# Antibody mutations against a helical face of a VPA1267 family protein

A phenylalanine, set in a helix with an arginine and a glutamate nearby, is the most distinctive residue of this site. The target is a VPA1267 family protein from Pseudomonadota, possibly a single domain of it, and the binder is an antibody Fv. Every structure and binding outcome here comes from computation, not from experiment.

Target sequence: MANGRQLSRENFETFLVWMASKSDQDFQSLESRGVLSRTKVSRECGFSKSSLDQNPHIKKALRTLESELRDRGVLPSLVKRS

Starting Fv: VH: QVQLVQSGAEVKKPGSSVKVSCRASGGSYSFYMISWVRQAPGQGLEWMGGILPDYDMAHYAQKFQGRVTITADASTSTAYMELSSLRSEDTAVYYCARRDFLPRGSTSGGGSSHPYWGQGTLVTVSS VL: AIRMTQSPSSVSASVGDRVTITCRASQSVDSFLAWYQQKPGKAPKLLIYSASNLQSGVPSRFSGSGSGTDFTLTISSLQPEDFATYYCQQLLTPAGTFGPGTKVDIK

This is the structural model for those sequences.
């Protein structure tokens, strides 16, 4: 049985392999209110939303991924209220 | 263009350690692993382990756990693989390779694979 | 650990021949499979990623197919520069496992 630190590492590597498997259309189907749905992402990766939300490596990686997807027009731009 | 340049060949005695370096240049993509792969004379490729340098996260093949340590120095863009308690069967060419975790819609070709390899470092272990 | 096998272990072929190499995983790896070419004294070169995608700069005579446990690399018309050893690698896990290799020799 993996300990919590090993499980956190395994979850992040699972996320990376998951991300590499996705097309732009797949990411568009996961979009909700300008971001990737953490509920759908965690479900597809096979671990809890709490595990995803509390993983500092996944948090960093999701921000980077979302920025790259916006740069390519896959996700909508984040617009500030004027 | 990504390039990986490794340190030079080494001759070692049984029971000692070797540390091979791999300096990366030309790349800036965040989702990558530097893998270490060895090849004994006349044999196939064997994955030893890897590191995600931006996350300081190393992973090891079970066969090498306890003998291998993989580290990275972000300031020099260099990864290191240290193998201890050397035996004659550790004689091999040791490669570093970059494994990218690119989404399929990326212009860089997508997918998890090793598009970039170092030139290899021959480590000879002889009594 | 996911074990990988390749068949045949070697093949003798002539320029212009169609060469087919198979790779089998001990459990499903979905499409997380790469193919590499290696010539003596050189590092491996990526040919195919994600089972069927041709790496940039690789000639179109190379193709990959399959998913799950069974994968195929095909060279549609063998050229003199294609005599090499070919490896598959599963990449579903962090410990990406290589197959044992298939040597393609001149007949």
């Amino acid at each position: 049985m993996a300990n919590g630190r090993q499980l956190s590492r395994e979850n992040f590597e699972t996320f990376l392999v998951w991300m590499a498997s996705k097309s732009d259309q797949d990411f568009q189907s996961l979009e909700s209110r300008g971001v990737l749905s953490r509920t759908k992402v965690s479900r597809e990766c096979g671990f809890s939303k709490s595990s995803l939300d509390q993983n500092p490596h996944i948090k960093k990686a999701l921000r980077t991924l979302e920025s790259e997807l916006r740069d390519r027009g896959v996700l909508p731009s984040l617009v500030k209220r004027s | 263009q990504v390039q990986l340049v490794q340190s030079g060949a080494e001759v070692k005695k049984p029971g000692s350690s070797v540390k091979v370096s791999c300096r990366a240049s030309g790349g800036s993509y965040s989702f990558y692993m530097i893998s270490w792969v060895r090849q004994a004379p006349g044999q196939g490729l064997e994955w030893m382990g890897g590191i995600l340098p931006d996350y300081d996260m190393a992973h090891y093949a079970q066969k090498f756990q306890g003998r291998v340590t993989i580290t990275a120095d972000a300031s020099t863009s260099t990864a290191y693989m240290e193998l201890s308690s050397l035996r004659s069967e550790d004689t091999a060419v040791y490669y570093c390779a970059r494994r990218d975790f690119l989404p399929r819609g990326s212009t860089s070709g997508g997918g998890s694979s090793h598009p970039y390899w170092g030139q290899g470092t021959l480590v000879t272990v002889s009594s | 650990a996911i074990r990988m096998t390749q068949s045949p272990s070697s093949v003798s072929a002539s320029v212009g021949d169609r060469v087919t190499i198979t790779c089998r995983a001990s459990q499903s790896v979905d499409s997380f499979l790469a193919w590499y070419q290696q010539k003596p004294g050189k590092a491996p070169k990526l040919l195919i990623y994600s089972a069927s995608n041709l790496q940039s700069g690789v000639p179109s005579r190379f193709s990959g197919s399959g998913s799950g446990t069974d994968f195929t690399l095909t060279i549609s018309s063998l050229q003199p520069e294609d005599f090499a050893t070919y490896y598959c690698q599963q990449l579903l896990t962090p410990a990406g496992t290589f197959g044992p290799g298939t040597k393609v020799d001149i007949k």

Numbering is sequential along each chain. Binder residues carry HC (heavy chain) or LC (light chain), and unlabelled residues belong to the target. Each mutant is built on, and compared with, the reference, meaning the best design so far.

At the start, CDR-H2 covers that phenylalanine, Phe12, along with Arg9, His57 and Lys60. HC Phe31 lies against Leu16, Met19, Ala61 and Thr64. CDR-H3 stretches from Leu16 to the Lys22–Ser23 loop, while the light chain meets Glu13, Val17 and Ser21.

## HC Y55L

This mutant is expected to bind about as well as the starting design, which remains the reference. In CDR-H2, HC Tyr55 packs against Phe12, His57 and Lys60. Leucine keeps Phe12 and His57 but trades Lys60 for Arg9, adding a backbone hydrogen bond there. HC Asp54 loses its backbone hydrogen bond to Lys60, so gains and losses may cancel.

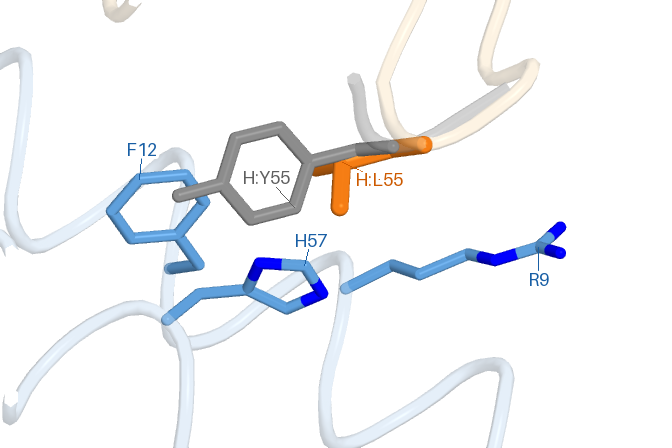
HC Y55L near Arg9, Phe12 and His57, with the old binder laid onto the new pose, the old side chain gray, the new one orange and target residues blue. In every panel, a dashed line is a polar contact in that particular model; a bond that most other predictions lack is treated as absent in the text.

## HC F101D + LC P94W

A much weaker binder is expected, and the pair is dropped. HC Phe101 in CDR-H3 rests on Leu16, whereas aspartate only grazes Met19 and Ala20. In CDR-L3, tryptophan keeps the proline's contact with Glu13 and adds Leu16. Putting a charge where a ring covers a hydrophobic residue is a plausible cost, though the bulky tryptophan could also contribute.

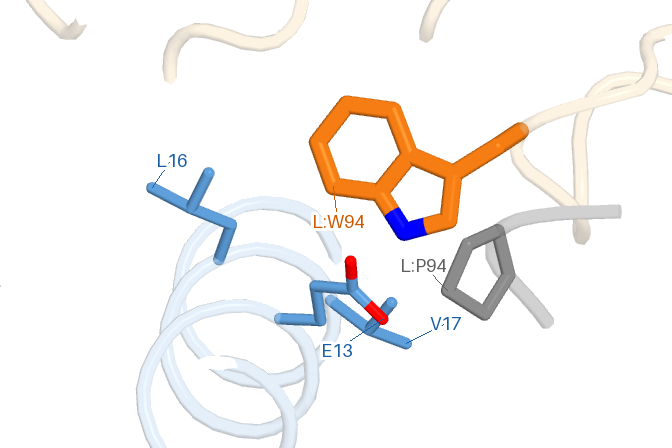
LC P94W beside Glu13, Leu16 and Val17.

## HC M57I

Isoleucine here is expected to make a weaker binder, so methionine stays. Both residues sit against Arg9, Phe12 and His57 from CDR-H2, and the only contact lost is a distant one, between HC Arg104 and Ser23. The contacts do not explain the drop, although a side chain branched close to the backbone may fit less comfortably.

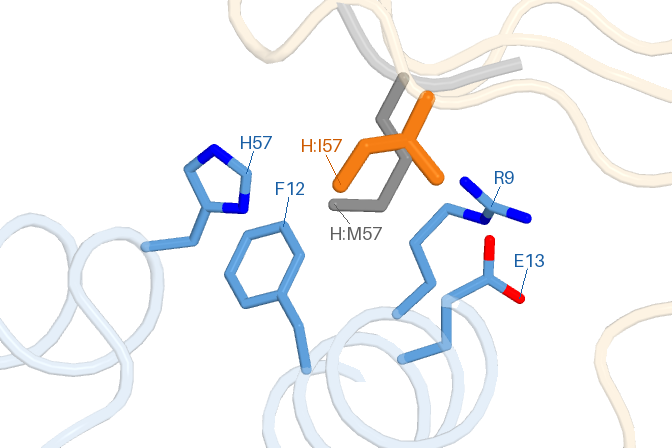
HC M57I facing Arg9, Phe12, Glu13 and His57.

## HC G111V + LC L91Y + LC P94S

Expected binding hardly changes, and the reference stands. Valine in CDR-H3 settles against Ala20, which glycine only brushes, and LC Ser94 adds a hydrogen bond to Glu13. However, LC Tyr91 in CDR-L3 gives up the leucine's faint touch on Val17, and LC Phe32 leaves Ser21. These small changes may offset each other.

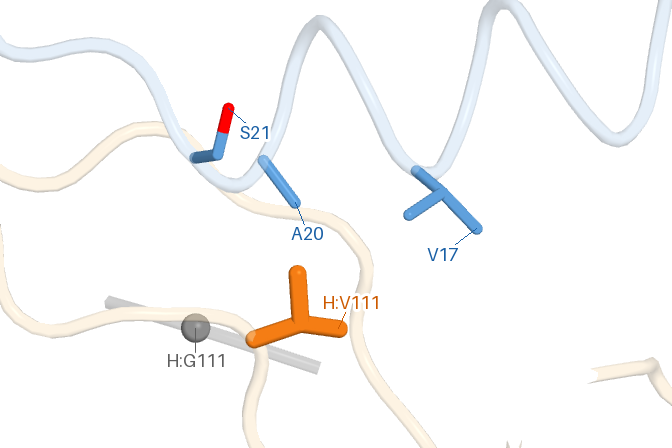
HC G111V near Val17, Ala20 and Ser21.

## HC Y55R + HC L102H + LC L92N

This triple mutant is expected to be a weaker binder and is set aside. HC Arg55 still meets Phe12 and His57, but it brings a positive charge close to Lys60, and the HC Asp54 hydrogen bond to that lysine disappears. HC position 102 and LC position 92 only skim Ala20 and Val17, respectively, before and after. Repulsion is a reasonable suspect, although the arginine is not tested alone.

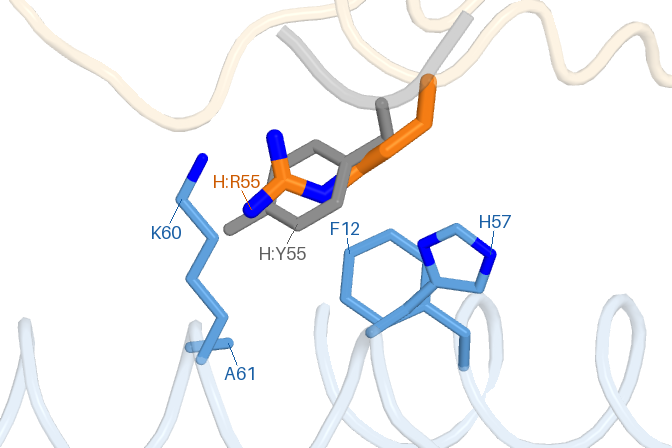
HC Y55R among Phe12, His57, Lys60 and Ala61.

## HC R104K + LC P94S

The expectation is an equally strong binder, so neither mutation is kept. In CDR-H3, HC Arg104 forms a salt bridge with Asp26 and a hydrogen bond to the Ser21 backbone. Lysine loses both, yet still lies along Ser21, Lys22 and Ser23 and keeps the main-chain hydrogen bond with Lys22. LC Ser94 again bonds to Glu13. Either that compensates, or the arginine's extra interactions are worth little.

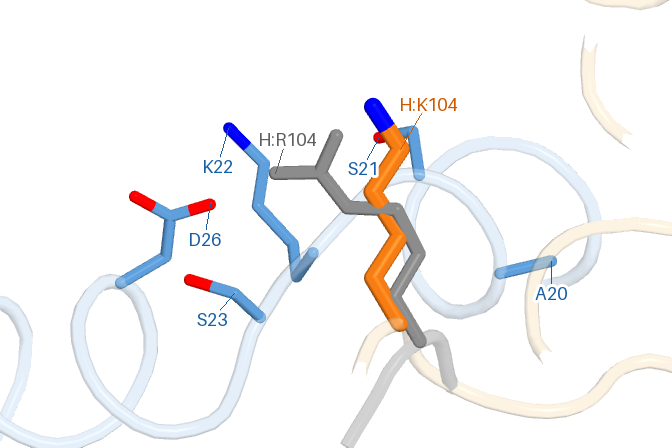
HC R104K alongside Ala20, Ser21, Lys22, Ser23 and Asp26.

## HC L52V

Neither a stronger nor a weaker binder is expected, and leucine is retained. This CDR-H2 position makes only glancing contact with Phe12 and Leu16 as either residue, so shortening it probably removes little. HC Arg104 also loses Ser23, with no evident penalty.

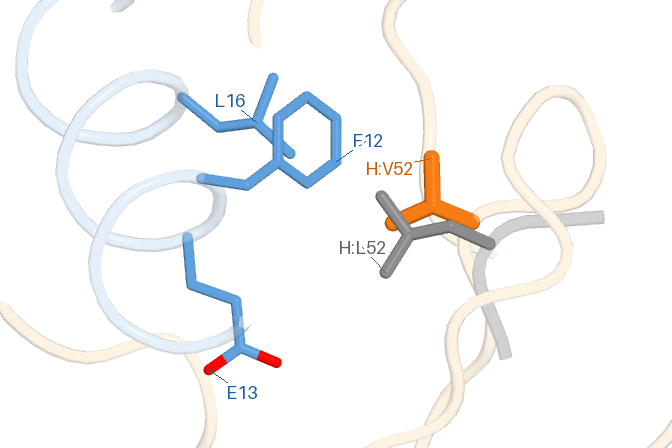
HC L52V near Phe12, Glu13 and Leu16.

## HC M57F + LC L91D

This mutant is expected to be a stronger binder and becomes the reference. HC Phe57 keeps Arg9 and Phe12 while exchanging His57 for Glu13. Around it, HC Tyr55 gains a backbone hydrogen bond to His57 and HC Leu52 closes on Leu16; farther off, HC Tyr29 reaches Glu68. LC Asp91 has no lasting target contact, where leucine grazes Val17. An aromatic ring suits both Phe12 and the long side chain of Arg9, making HC Phe57 the likelier cause, but the two mutations are not separated.

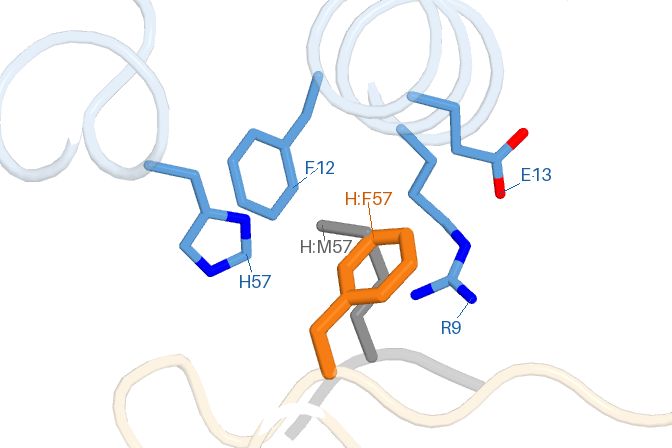
HC M57F against Arg9, Phe12, Glu13 and His57.

## HC Y55L + HC S106R

Together these are expected to give a weaker binder, and both are discarded. HC Tyr55 now touches Phe12, His57, Lys60 and Ala61. Leucine picks up Arg9 but loses Lys60, Ala61 and the backbone bond to His57. In CDR-H3, HC Arg106 brushes Asp24 where serine brushes Arg72. The pose shifts, rearranging the contacts of HC Phe31 and breaking the HC Asp54 bond to Lys60. Since HC Y55L alone is neutral in the starting design, the cost may come from the arginine or the changed surroundings.

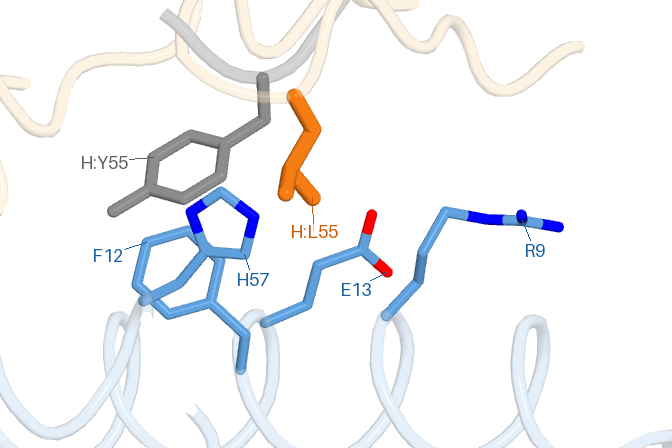
HC Y55L near Arg9, Phe12, Glu13 and His57, with the old binder laid onto the new pose.

## HC S106M + LC F32I

Binding is expected to stay about level, leaving the reference in place. HC Met106 packs against Arg72, which serine hardly reaches. In CDR-L1, isoleucine surrenders the hold that LC Phe32 has on Val17, Ala20 and Ser21, and HC Tyr29 leaves Glu68. This could be an even trade, or neither position may matter much.

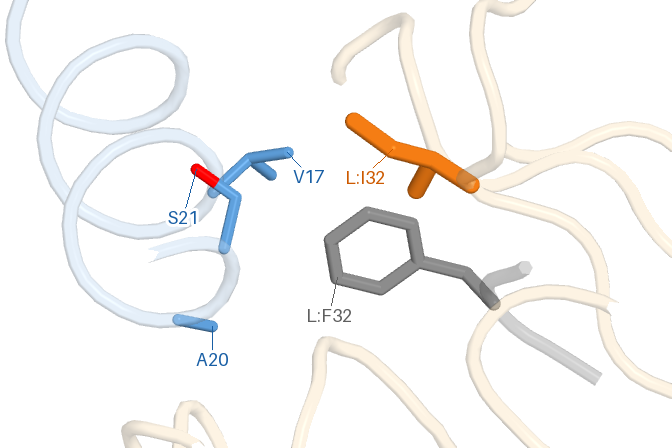
LC F32I opposite Val17, Ala20 and Ser21.

## HC R104K

On its own, this mutation is expected to give a comparable binder and is not adopted. In the current reference, HC Arg104 touches Ser21 and shares a main-chain hydrogen bond with Lys22, without the Asp26 salt bridge. Lysine preserves both interactions and also lies against Lys22 and Ser23. A bond between backbones can plausibly accommodate either side chain.

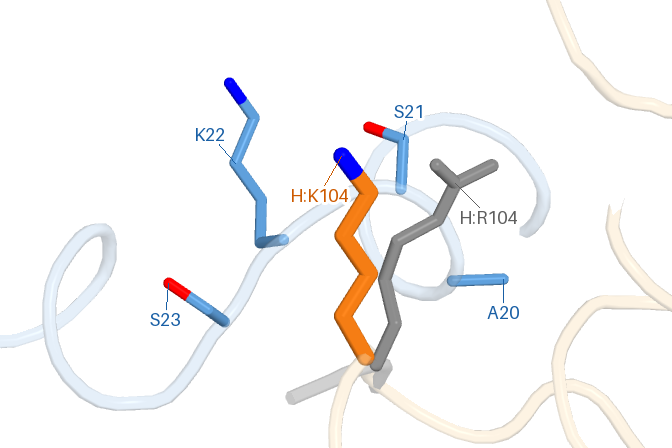
HC R104K beside Ala20, Ser21, Lys22 and Ser23.

## HC Y55E + HC G111F

The mutant is expected to be a far weaker binder and goes no further. HC Glu55 keeps Phe12 and hydrogen-bonds to His57, but loses Lys60 and Ala61 despite carrying the opposite charge to the lysine. The HC Asp54 bond to Lys60 goes too, as does HC Phe31's contact with Leu65. HC Phe111, like glycine, merely skims Ala20. A carboxylate may be a poor neighbour for Phe12, though replacing a flexible glycine could also strain CDR-H3.

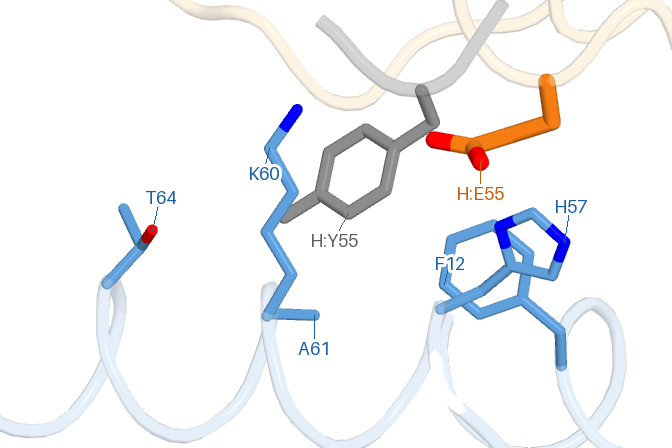
HC Y55E among Phe12, His57, Lys60, Ala61 and Thr64.

## LC F32H

Little change in binding is expected, so phenylalanine stays. Histidine only brushes Val17 and Ser21, where LC Phe32 packs against both and Ala20. CDR-H3 adjusts: HC Leu102 meets Met19 and HC Pro103 gains a backbone hydrogen bond to Arg72, while HC Arg104 loses its bond to Lys22. Taken with the isoleucine result, this suggests a tolerant position.

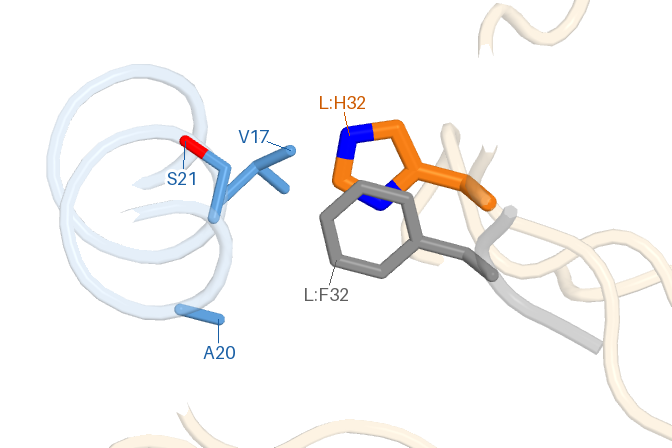
LC F32H near Val17, Ala20 and Ser21.

## HC F101G

A far weaker binder is expected from this single mutation, and it is rejected. HC Phe101 covers Leu16, and with glycine the complex cannot be placed with confidence, so no new contacts can be described. The ring probably supplies important hydrophobic packing and may also hold CDR-H3 in shape. Either role would fit the large loss in the mutant carrying HC F101D.

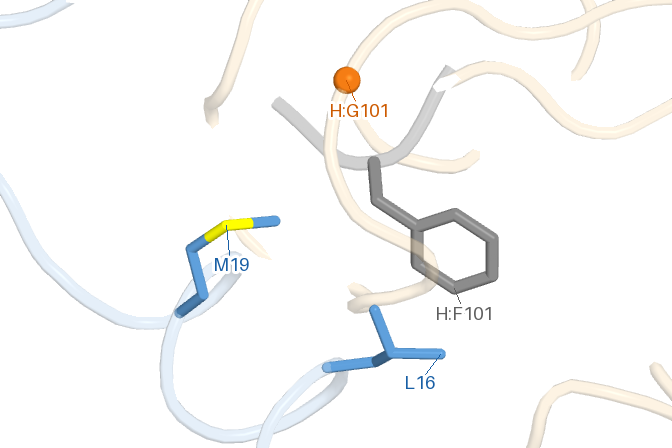
HC F101G near Leu16 and Met19, with the mutant laid onto the earlier design's pose.

## LC P94F

Phenylalanine is expected to make a stronger binder, and this mutant is the new reference. LC Pro94 touches only Glu13, while the ring extends to Leu16 and Val17. HC His59 also meets Glu13, and HC Gly111 gains a main-chain hydrogen bond with Ala20, although HC Tyr29 leaves Glu68. Better coverage of the hydrophobic helix face is the likely benefit. Tryptophan also reaches Leu16, but its pairing with HC F101D obscures its own effect.

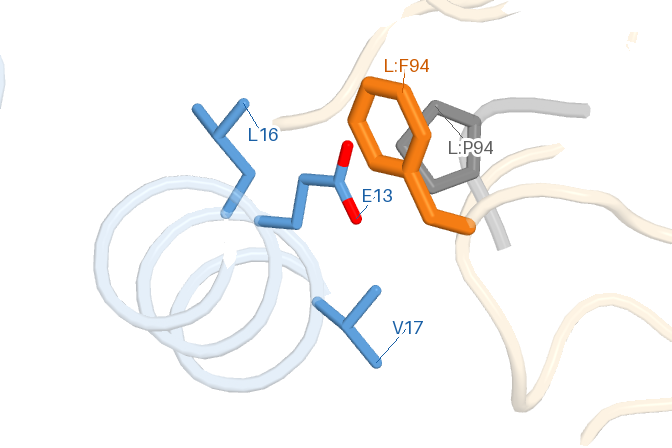
LC P94F against Glu13, Leu16 and Val17.

## HC L52F + HC R104K + LC D91L

This combination is expected to match the reference and is not carried forward. HC Phe52 adds Phe12 to the leucine's Leu16 contact. HC Lys104 packs on Lys22 and Ser23 and bonds to the Lys22 backbone, where arginine now has no stable contact. LC Leu91 grazes Val17, unlike the detached aspartate. At Glu13, LC Phe94 gains a backbone hydrogen bond, but HC Phe57 and HC His59 both let go, perhaps cancelling the gains.

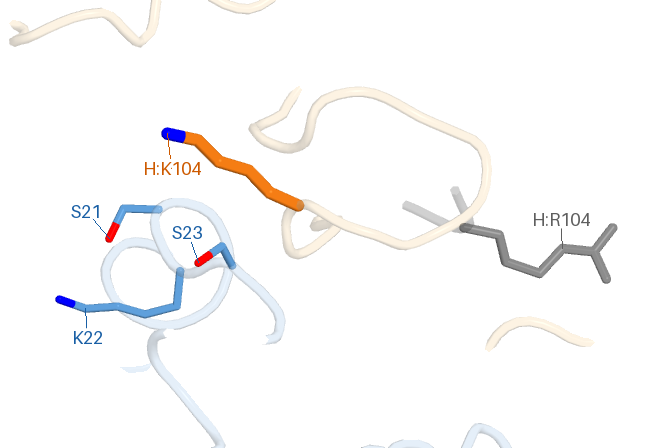
HC R104K near Ser21, Lys22 and Ser23, with the old binder laid onto the new pose.

## HC R104K + HC S113F + LC D91L

A stronger binder is expected, and all three mutations enter the reference. HC Lys104 again engages Lys22 and Ser23 where arginine does not. HC position 113 in CDR-H3 and LC position 91 make no persistent target contact before or after. HC Leu52 moves from Leu16 to Phe12, and LC Phe32 gains Val17. Unlike in the previous mutant, the Glu13 contacts survive. HC Phe113 might support the loop indirectly, but the contacts do not show which mutation is responsible.

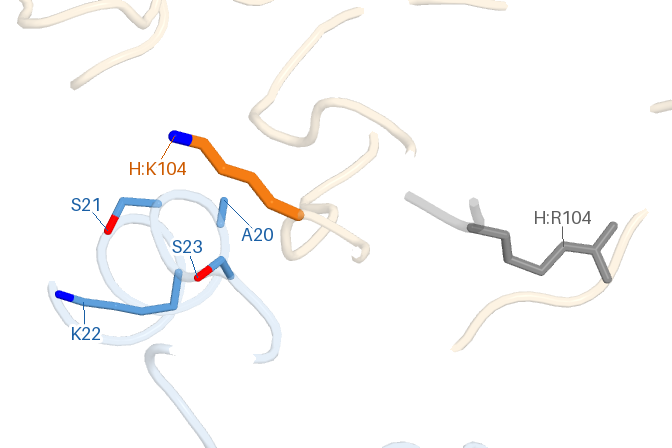
HC R104K near Ala20, Ser21, Lys22 and Ser23, with the old binder laid onto the new pose.

## HC Y55K + HC F57Q

Expected binding is far weaker, and the reference is unchanged. HC Lys55 retains only His57 and HC Gln57 only Arg9, so neither covers Phe12 as the rings do. Hydrogen bonds from HC Ser30 to Glu68, HC Asp54 to Lys60 and HC Ala58 to Arg9 also vanish. Replacing both aromatics with flexible polar chains probably undoes the CDR-H2 packing, though their separate shares are unknown.

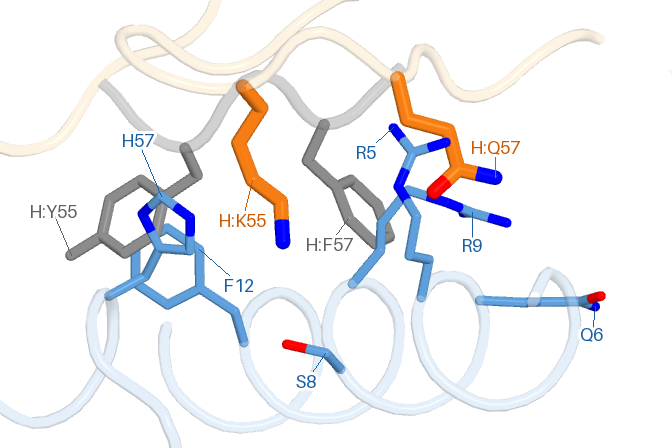
HC Y55K + HC F57Q near Arg9, Phe12 and His57, with the old binder laid onto the new pose.

## The resulting design

The best design carries HC M57F + HC R104K + HC S113F + LC P94F, with LC position 91 back at its original leucine. It is expected to be a far stronger binder than the start, and its interface is modelled with confidence.

Final Fv: VH: QVQLVQSGAEVKKPGSSVKVSCRASGGSYSFYMISWVRQAPGQGLEWMGGILPDYDFAHYAQKFQGRVTITADASTSTAYMELSSLRSEDTAVYYCARRDFLPKGSTSGGGSFHPYWGQGTLVTVSS VL: AIRMTQSPSSVSASVGDRVTITCRASQSVDSFLAWYQQKPGKAPKLLIYSASNLQSGVPSRFSGSGSGTDFTLTISSLQPEDFATYYCQQLLTFAGTFGPGTKVDIK

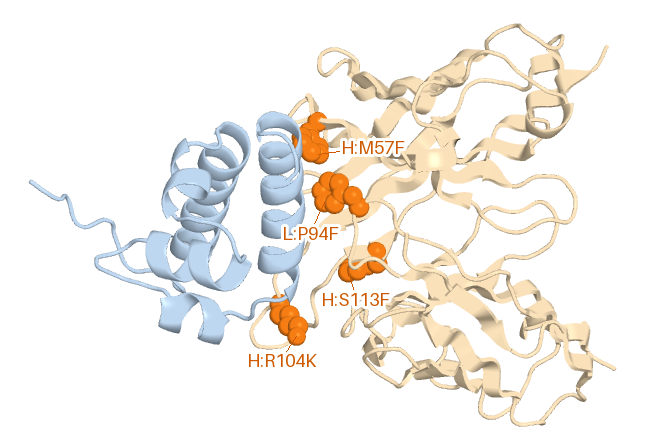
The whole final complex, with the target pale blue, the binder pale orange and side chains that differ from the start as orange spheres.

## What the target wants

The predictions favor aromatic cover for the helix face bearing Phe12, Leu16 and Val17. The clearest evidence, from single mutations, supports phenylalanine at HC 101 and LC 94, both against Leu16. HC Phe31 and HC Pro103 extend that cover to Met19, though neither is tested.

Around Phe12, the predictions favor large, uncharged side chains: tyrosine at HC 55, with leucine tolerated in the starting design, and phenylalanine at HC 57. Hydrogen bonds to Arg9, Glu13, Ala20, Lys22, His57, Lys60 and Glu68 surround this packing, most involving a backbone. HC 104 accepts lysine or arginine, and HC 52 and LC 32 tolerate the substitutions tried. HC Phe113 is worth retaining with its partners, although its role is unexplained.

Avoid removing the ring at HC 101, placing isoleucine at HC 57, or adding charge at HC 55. Every mutant with a charge at that position is expected to be a weaker binder, whatever the sign, although each also carries other mutations.